# Designing a minibinder for a Psychromonas HD domain-containing protein

Target, the HD domain-containing protein from Psychromonas: MNDISRIKNLAIDRYHGDRLGDNGPAHWDRAWENAKVLIPITKANATVVQLFCYLHDCCAVHDGHEPEHGPAAAFFIKQNKKLFSFLSALEFKLLVDACAGHTFHQLSQSPTIGTCWDADRLDLGRFGIYPQDAFFSTQAAKNPAIIERAYQNSIA

Starting binder: SGHVFARYFRQVLRAAREALRRRNPEAVKGELFNIKMAAAILTEELREEGLRVLRELLRENRDNETLASDLREVIAVVESQ

Computed backbone of the complex, before any changes:
Amino acid sequence: MNDISRIKNLAIDRYHGDRLGDNGPAHWDRAWENAKVLIPITKANATVVQLFCYLHDCCAVHDGHEPEHGPAAAFFIKQNKKLFSFLSALEFKLLVDACAGHTFHQLSQSPTIGTCWDADRLDLGRFGIYPQDAFFSTQAAKNPAIIERAYQNSIA
Amino acid sequence: SGHVFARYFRQVLRAAREALRRRNPEAVKGELFNIKMAAAILTEELREEGLRVLRELLRENRDNETLASDLREVIAVVESQ
Repeated sequence: MNDISRIKNLAIDRYHGDRLGDNGPAHWDRAWENAKVLIPITKANATVVQLFCYLHDCCAVHDGHEPEHGPAAAFFIKQNKKLFSFLSALEFKLLVDACAGHTFHQLSQSPTIGTCWDADRLDLGRFGIYPQDAFFSTQAAKNPAIIERAYQNSIA
Repeated sequence: SGHVFARYFRQVLRAAREALRRRNPEAVKGELFNIKMAAAILTEELREEGLRVLRELLRENRDNETLASDLREVIAVVESQ
């Protein structure tokens, strides 16, 4: 089992929210599916983006909007730094920053952080929201076909 | 699905109120962005509810010039939908 798979399993095992709820593992997987489409275009760091998808909501406790779980995920990552020793210092910082800020829904000029947040926001249909271009950091995410497919996945 | 979005939006309004109570400017900025993000798709009922909350927060924070300006901007965006 590689490092990313080990970390995903840890996130699932420690998850205290509703595993079948809005912020649980199915959402993490859909965010990664969205990210896989964006990364070849944005040239984001794929390792960081994949880890973000699995970790960003791992500290969520409630369904729906819970802003505290972004900083909580960042804190979890920092408290478990030895599990991330395969990351460069820059990669680790990007992961922490992407997780910490994802619940405050700003835009990022970083290709990696922007891809993280866009991949997450492409799954907004789970909240009844059809994603709009203004929500996205990257031009790649502003593609109608990408938005429509992600939306359909998020309401299935 | 209308119920899912209504719950989401009410949670955002609650989070904005809490962020202001705790004087957390990063959280305030994030929640105001979330409200602007939702503005185009609010039902009339949710739009009225959102404006009531935003106007209350503006009244409570009028002496904070930067925050009052941010709140007026968000109110204007929600009203324009």

All structures and outcomes here come from computer predictions of the interface, not from experiments.

## Sites on the binder's first two helices

Q: The first candidate changes I to V at position 41, in binder helix 2. How does it fare?

A: It ranks higher and becomes the template, the design on which further mutations are made. I41 rests against the target's I129, whereas the shorter V41 makes no consistent target contact. A smaller hydrophobic side chain may ease crowding, though the contacts alone do not explain the gain.

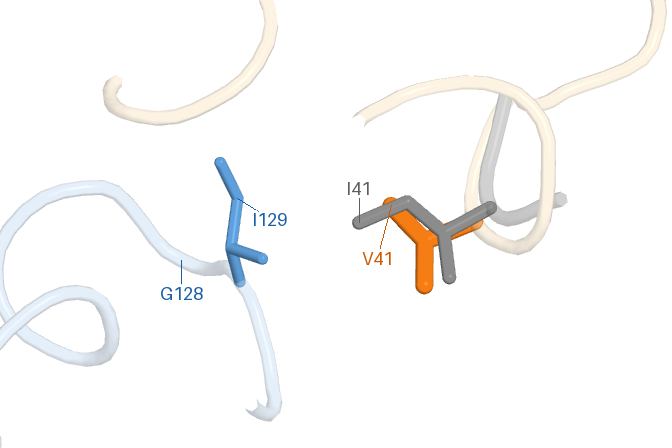
I to V at position 41 near target G128 and I129, with the old side chain gray, the new one orange and target residues blue. In every panel, a dashed line is a polar contact in that particular model; the description keeps to bonds found in a majority of the models.

Q: What does Q to K at position 11, in helix 1, do?

A: The candidate ranks far lower. Q11 hydrogen-bonds to the backbone of target D63 and H65 and lies against G64 and H65. With lysine, the binder has no reliable placement. Glutamine's amide can both donate and accept hydrogen bonds, which a charged amine probably cannot imitate here.

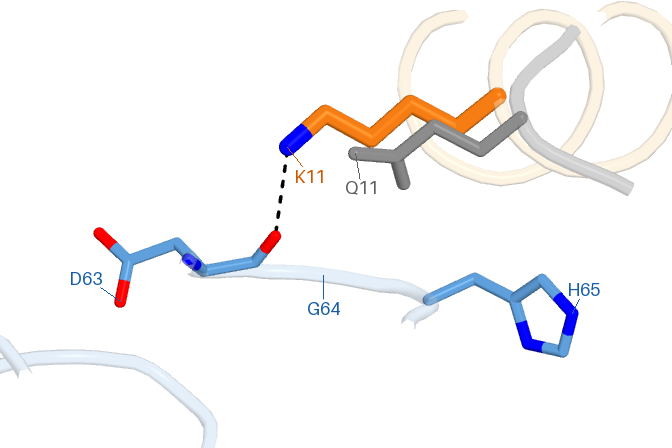
Q to K at position 11, with target D63, G64 and H65.

Q: Does P to A at position 25, at the start of helix 2, matter?

A: The ranking is essentially unchanged, so the template stays. Neither residue keeps up any contact with the target, and the binder appears not to need proline's rigidity here.

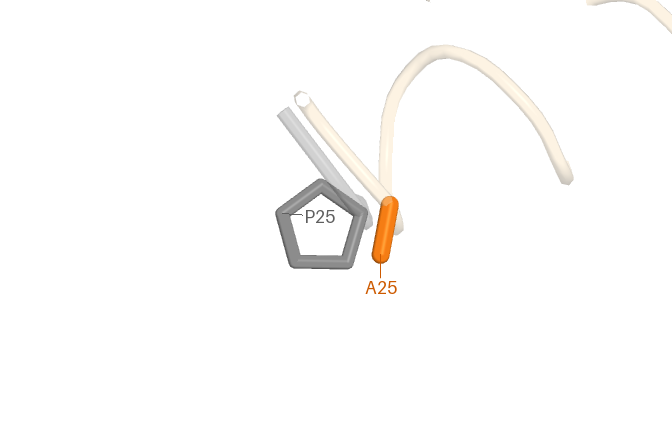
P to A at position 25, with no target residue near enough to draw.

## Along helix 1

Q: How does Y to H at position 8 compare with the template?

A: The modelled interface deteriorates sharply. The binder's Y8 nestles against target H65, F127 and I129, and with histidine the prediction cannot settle on a binding arrangement. The smaller, more polar ring probably covers this largely hydrophobic patch poorly.

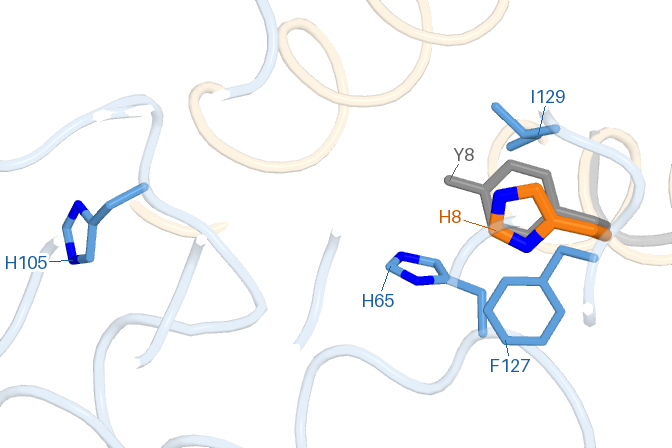
Y to H at position 8, with target H65, H105, F127 and I129.

Q: What about reversing a charge, with R to E at position 22, at the end of helix 1?

A: Computed binding stays about level, and the template is retained. The binder's R22 only grazes target E68, and the glutamate has no lasting contact. These charges seem too loosely associated to matter.

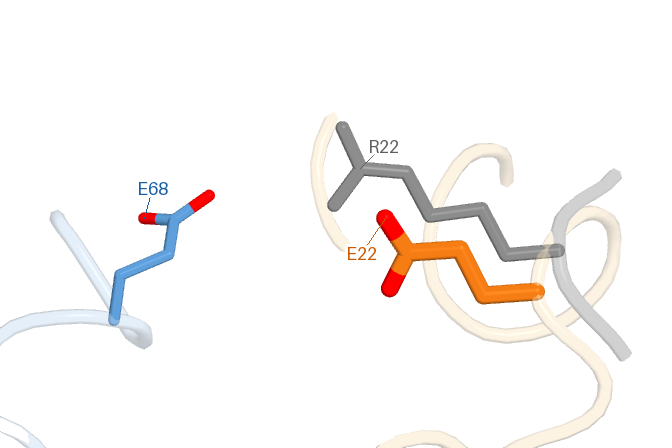
R to E at position 22, with target E68.

Q: What follows from R to S at position 7?

A: Computed binding goes down steeply. The binder's R7 forms a salt bridge with target D22, and the serine candidate cannot be positioned with confidence. Short and uncharged, serine presumably can neither reach nor complement the aspartate.

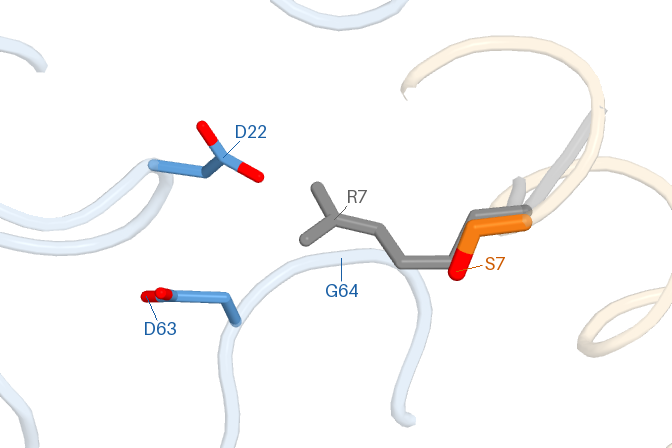
R to S at position 7, with target D22, D63 and G64.

Q: How is A to T at position 15 received?

A: It ranks far below the template. The methyl group of binder A15 sits against target P67, and with threonine the binder's placement becomes uncertain. A branched side chain may be too bulky for so close an approach, and threonine is also less suited to helices.

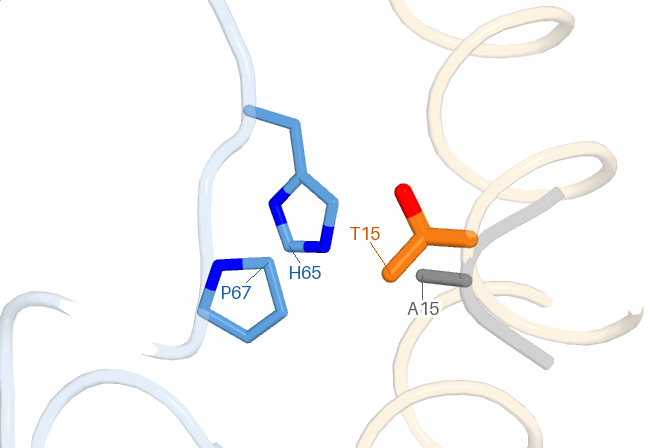
A to T at position 15, with target H65 and P67.

Q: And F to L at position 5?

A: The modelled interface improves greatly, making this candidate the template. F5 leans on target I129, while L5 only brushes F127 and I129. Elsewhere, binder R7 gains a salt bridge with target D63. Removing the ring may let helix 1 settle into a position that suits this charge pair.

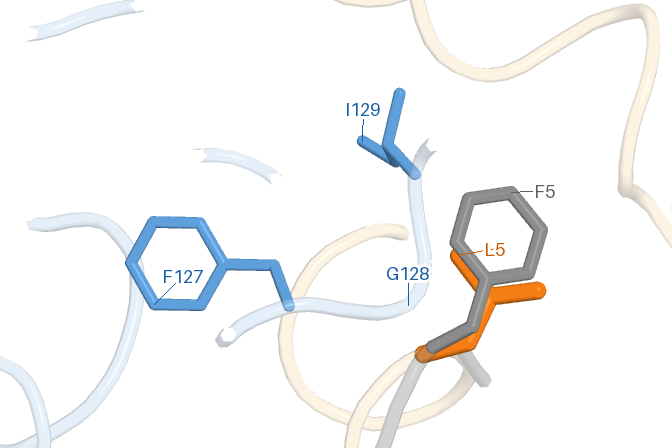
F to L at position 5, with target F127, G128 and I129.

Q: What happens with Q to Y at position 11?

A: This candidate ranks much lower, and no dependable complex emerges. Tyrosine has a hydrogen-bonding hydroxyl, but at the tip of a large, rigid ring. It probably cannot reproduce glutamine's bonds to the backbone of target D63 and H65.

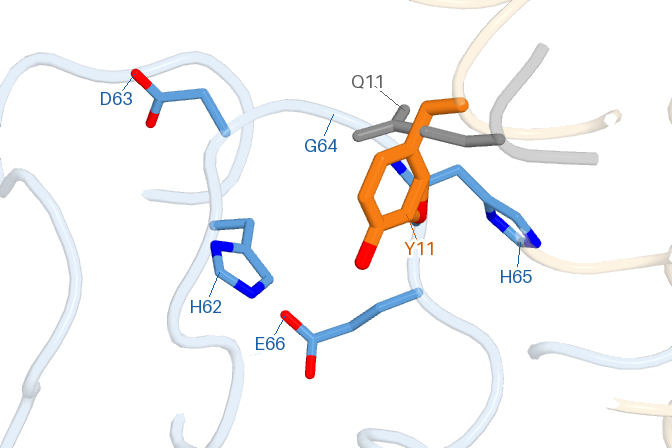
Q to Y at position 11, with the target stretch from H62 to E66.

## Positions 27 to 33 of helix 2, and position 11

Q: What is the effect of F to W at position 33, in helix 2?

A: Computed binding falls a long way. In the template, F33 lies against target Q106 and F135. W33 keeps F135 but trades Q106 for H105 and R121, and the backbone hydrogen bond between binder G30 and target F104 disappears. The larger ring may nudge the helix out of place.

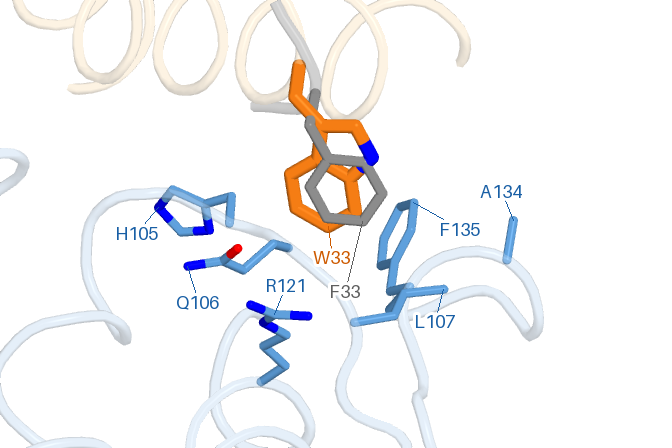
F to W at position 33, with target H105, Q106, L107, R121 and F135.

Q: Back in helix 1, how does Q to F at position 11 do?

A: The modelled interface deteriorates badly, leaving the binder's location unresolved. Phenylalanine's side chain cannot hydrogen-bond to the backbone of target D63 and H65. Together with lysine and tyrosine, it suggests that this site needs both the size and the amide of glutamine.

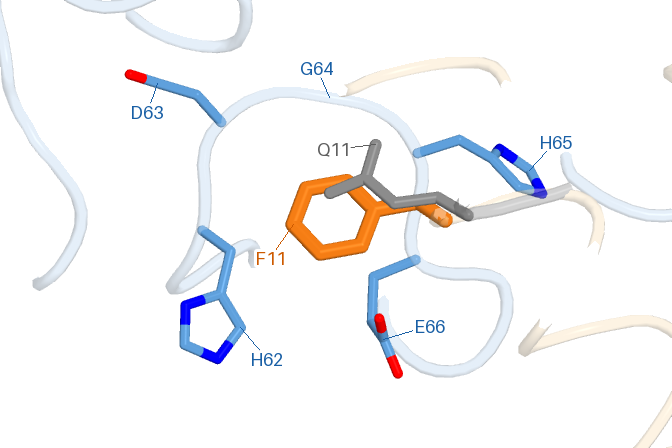
Q to F at position 11, with the target stretch from H62 to E66.

Q: Where does K to Y at position 29, in helix 2, rank?

A: About level with the template, which stays. K29 skims target F104 and Q106, and Y29 skims only Q106. Binder E26 gains a hydrogen bond to target H105, and binder A27 settles against F104, but these additions bring no clear predicted benefit.

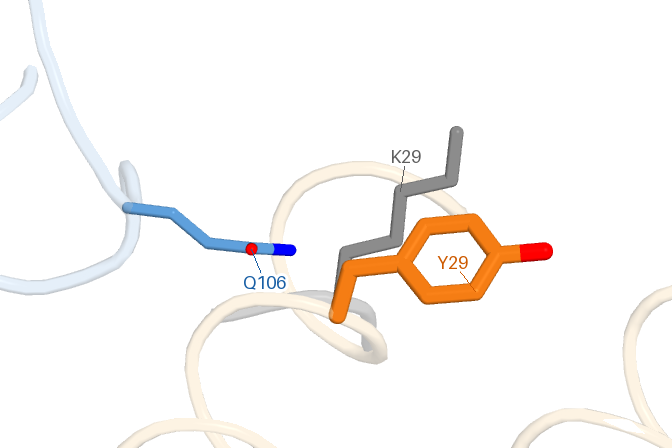
K to Y at position 29, with target Q106.

Q: What comes of A to N at position 27?

A: The ranking hardly moves, and the mutation is not kept. A27 has only a glancing contact with target F104. N27 meets it more fully, but binder G30 loses its backbone hydrogen bond to that residue. The changes may offset each other, or both may matter little.

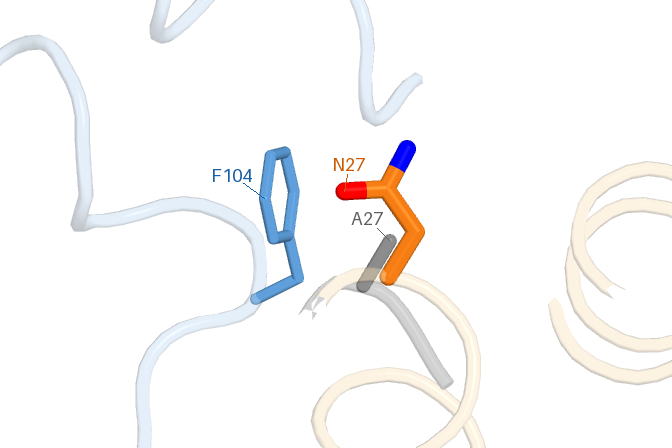
A to N at position 27, with target F104.

## Early helix 1 and the body of helix 2

Q: How does the design respond to R to P at position 7, in helix 1?

A: It ranks far lower. The template's R7 forms salt bridges with target D22 and D63, whereas P7 has no stable target contact. Proline can also distort a helix, but serine fared poorly too, so losing the long, positive side chain is the likely shared cause.

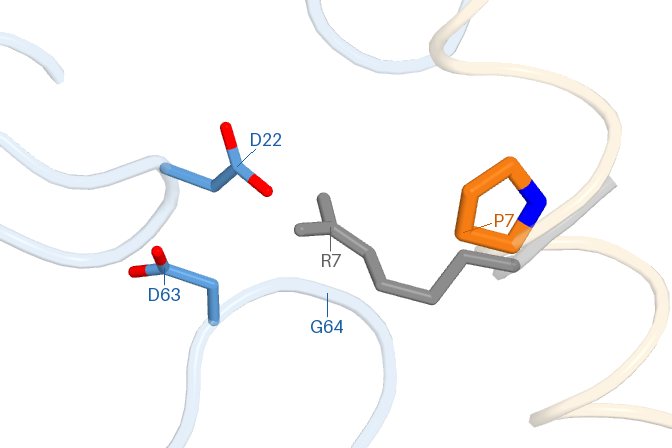
R to P at position 7, with target D22, D63 and G64.

Q: What does V to L at position 41, in helix 2, bring?

A: A large drop in computed binding. In the current template V41 does contact target I129, as does L41. Binder A27 and E31 gain contacts with target F104 and P67 respectively, but binder R7 loses its salt bridge and close contact with D63. Leucine branches farther from the backbone than valine or isoleucine, and that shape may tilt the binder.

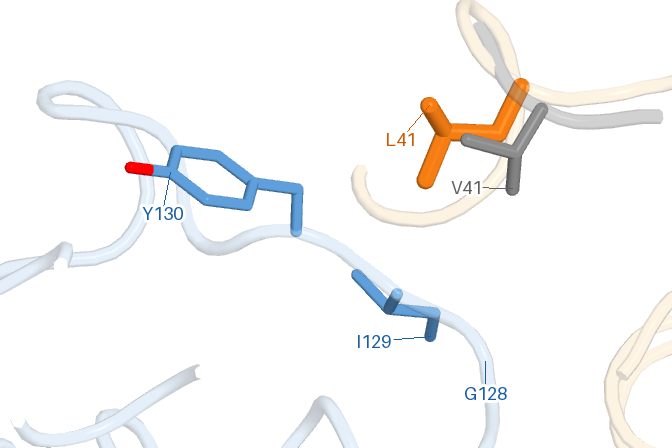
V to L at position 41, with target G128, I129 and Y130.

Q: How about F to Q at position 33?

A: The candidate ranks lower. Q33 hydrogen-bonds to the backbone of target H105 and touches H105 and Q106, but gives up phenylalanine's contact with F135. Binder M37 also gains H105. Meanwhile, binder R7 and Q11 fit less closely against target D63 and H65, and the G30 backbone bond to target F104 goes. Given the tryptophan result, a medium-sized hydrophobic ring seems to fit best.

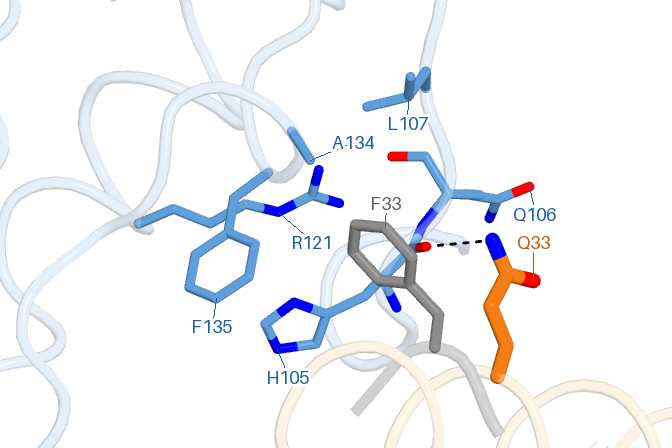
F to Q at position 33, with target H105, Q106, L107, R121 and F135.

Q: What is the result of E to F at position 31?

A: The modelled interface deteriorates severely. Binder E31 lies against target H65 and hydrogen-bonds to it. F31 instead meets target E66 and P67, and binder R7 sits less snugly against D63. The new ring's contacts apparently cannot replace a polar partner for the histidine.

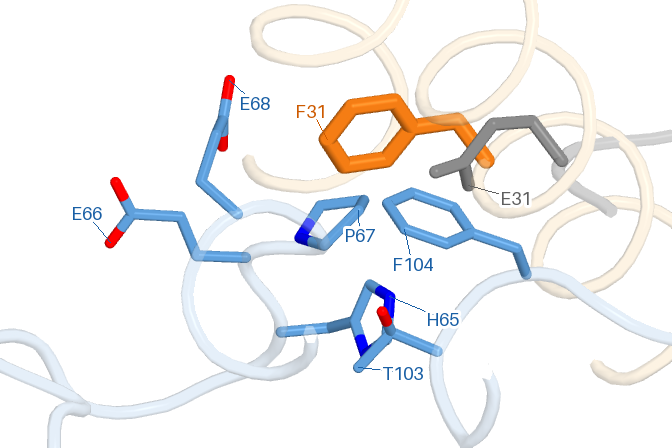
E to F at position 31, with target H65, E66, P67 and F104.

Q: How does M to Q at position 37 turn out?

A: Computed binding goes up, and this candidate becomes the template. Q37 keeps methionine's contacts with target L124 and F135. Binder L5, F33 and K36 gain close contacts with target I129, L107 and F135 respectively, although the G30 backbone bond to F104 is lost. Glutamine has a similar reach, and its polar tip may suit a partly exposed site. The benefit could also come from the neighbors' closer fit.

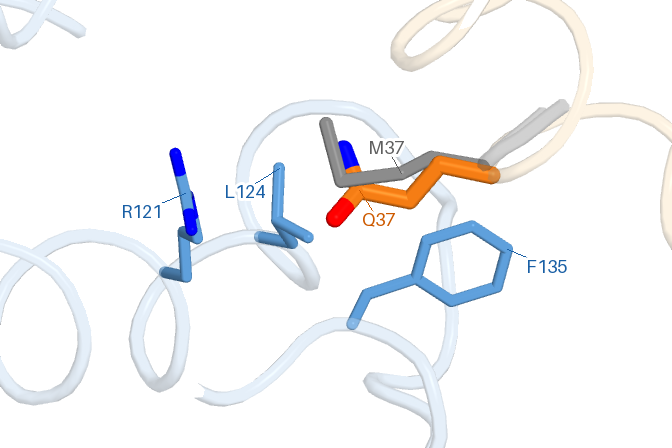
M to Q at position 37, with target R121, L124 and F135.

Q: What does Y to H at position 8, in helix 1, do on this template?

A: It again ranks far lower. H8 keeps tyrosine's contact with target F127 but loses H65 and I129. Binder R7 also loses its salt bridge to target D63, and binder Q11 its close fit against H65. The larger ring thus appears to support the neighboring interactions as well as its own.

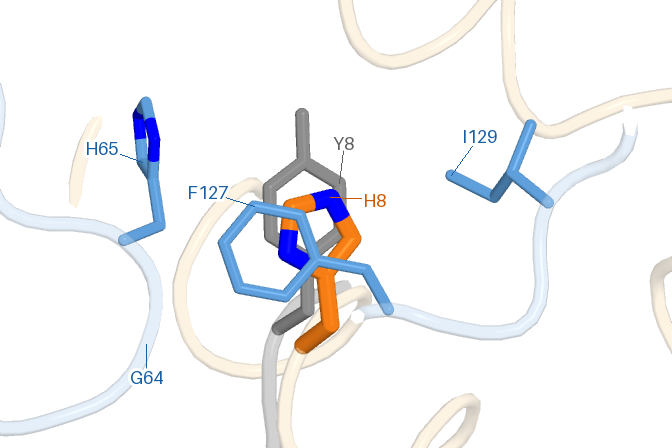
Y to H at position 8, with target G64, H65, F127 and I129.

## The whole interface

The best design carries I to V at position 41, F to L at position 5 and M to Q at position 37. It ranks far higher than the starting binder, and its interface is predicted with confidence.

Its sequence: SGHVLARYFRQVLRAAREALRRRNPEAVKGELFNIKQAAAVLTEELREEGLRVLRELLRENRDNETLASDLREVIAVVESQ

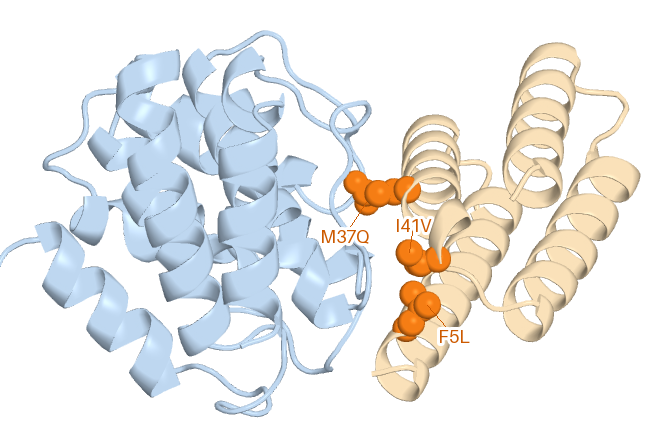
The final complex, with the target pale blue, the binder pale orange and side chains that differ from the start as orange spheres.

Against the target's D22 and its stretch from D63 to P67, the predictions favor precise polar partners. These are binder R7 for D22 and D63, Q11 for the backbone of D63 and H65, and E31 for H65. Next to P67, they prefer the small A15.

On the target's hydrophobic surface, they favor a large ring at binder position 8, where tyrosine spans H65, F127 and I129. Beside I129, the modest L5 and V41 do best. Near target F135, the preferred choices are phenylalanine at binder position 33 and glutamine at 37. Binder V4, V12, K36 and A38 also make contact but were not varied.

Binder positions 22, 25, 27 and 29 tolerate the mutations tried, and the backbone bond to target F104 appears dispensable. The predictions argue against removing the binder's R7, shrinking Y8, or replacing Q11 or E31 with a ring. They also disfavor lysine at 11, threonine at 15, tryptophan or glutamine at 33, and leucine at 41.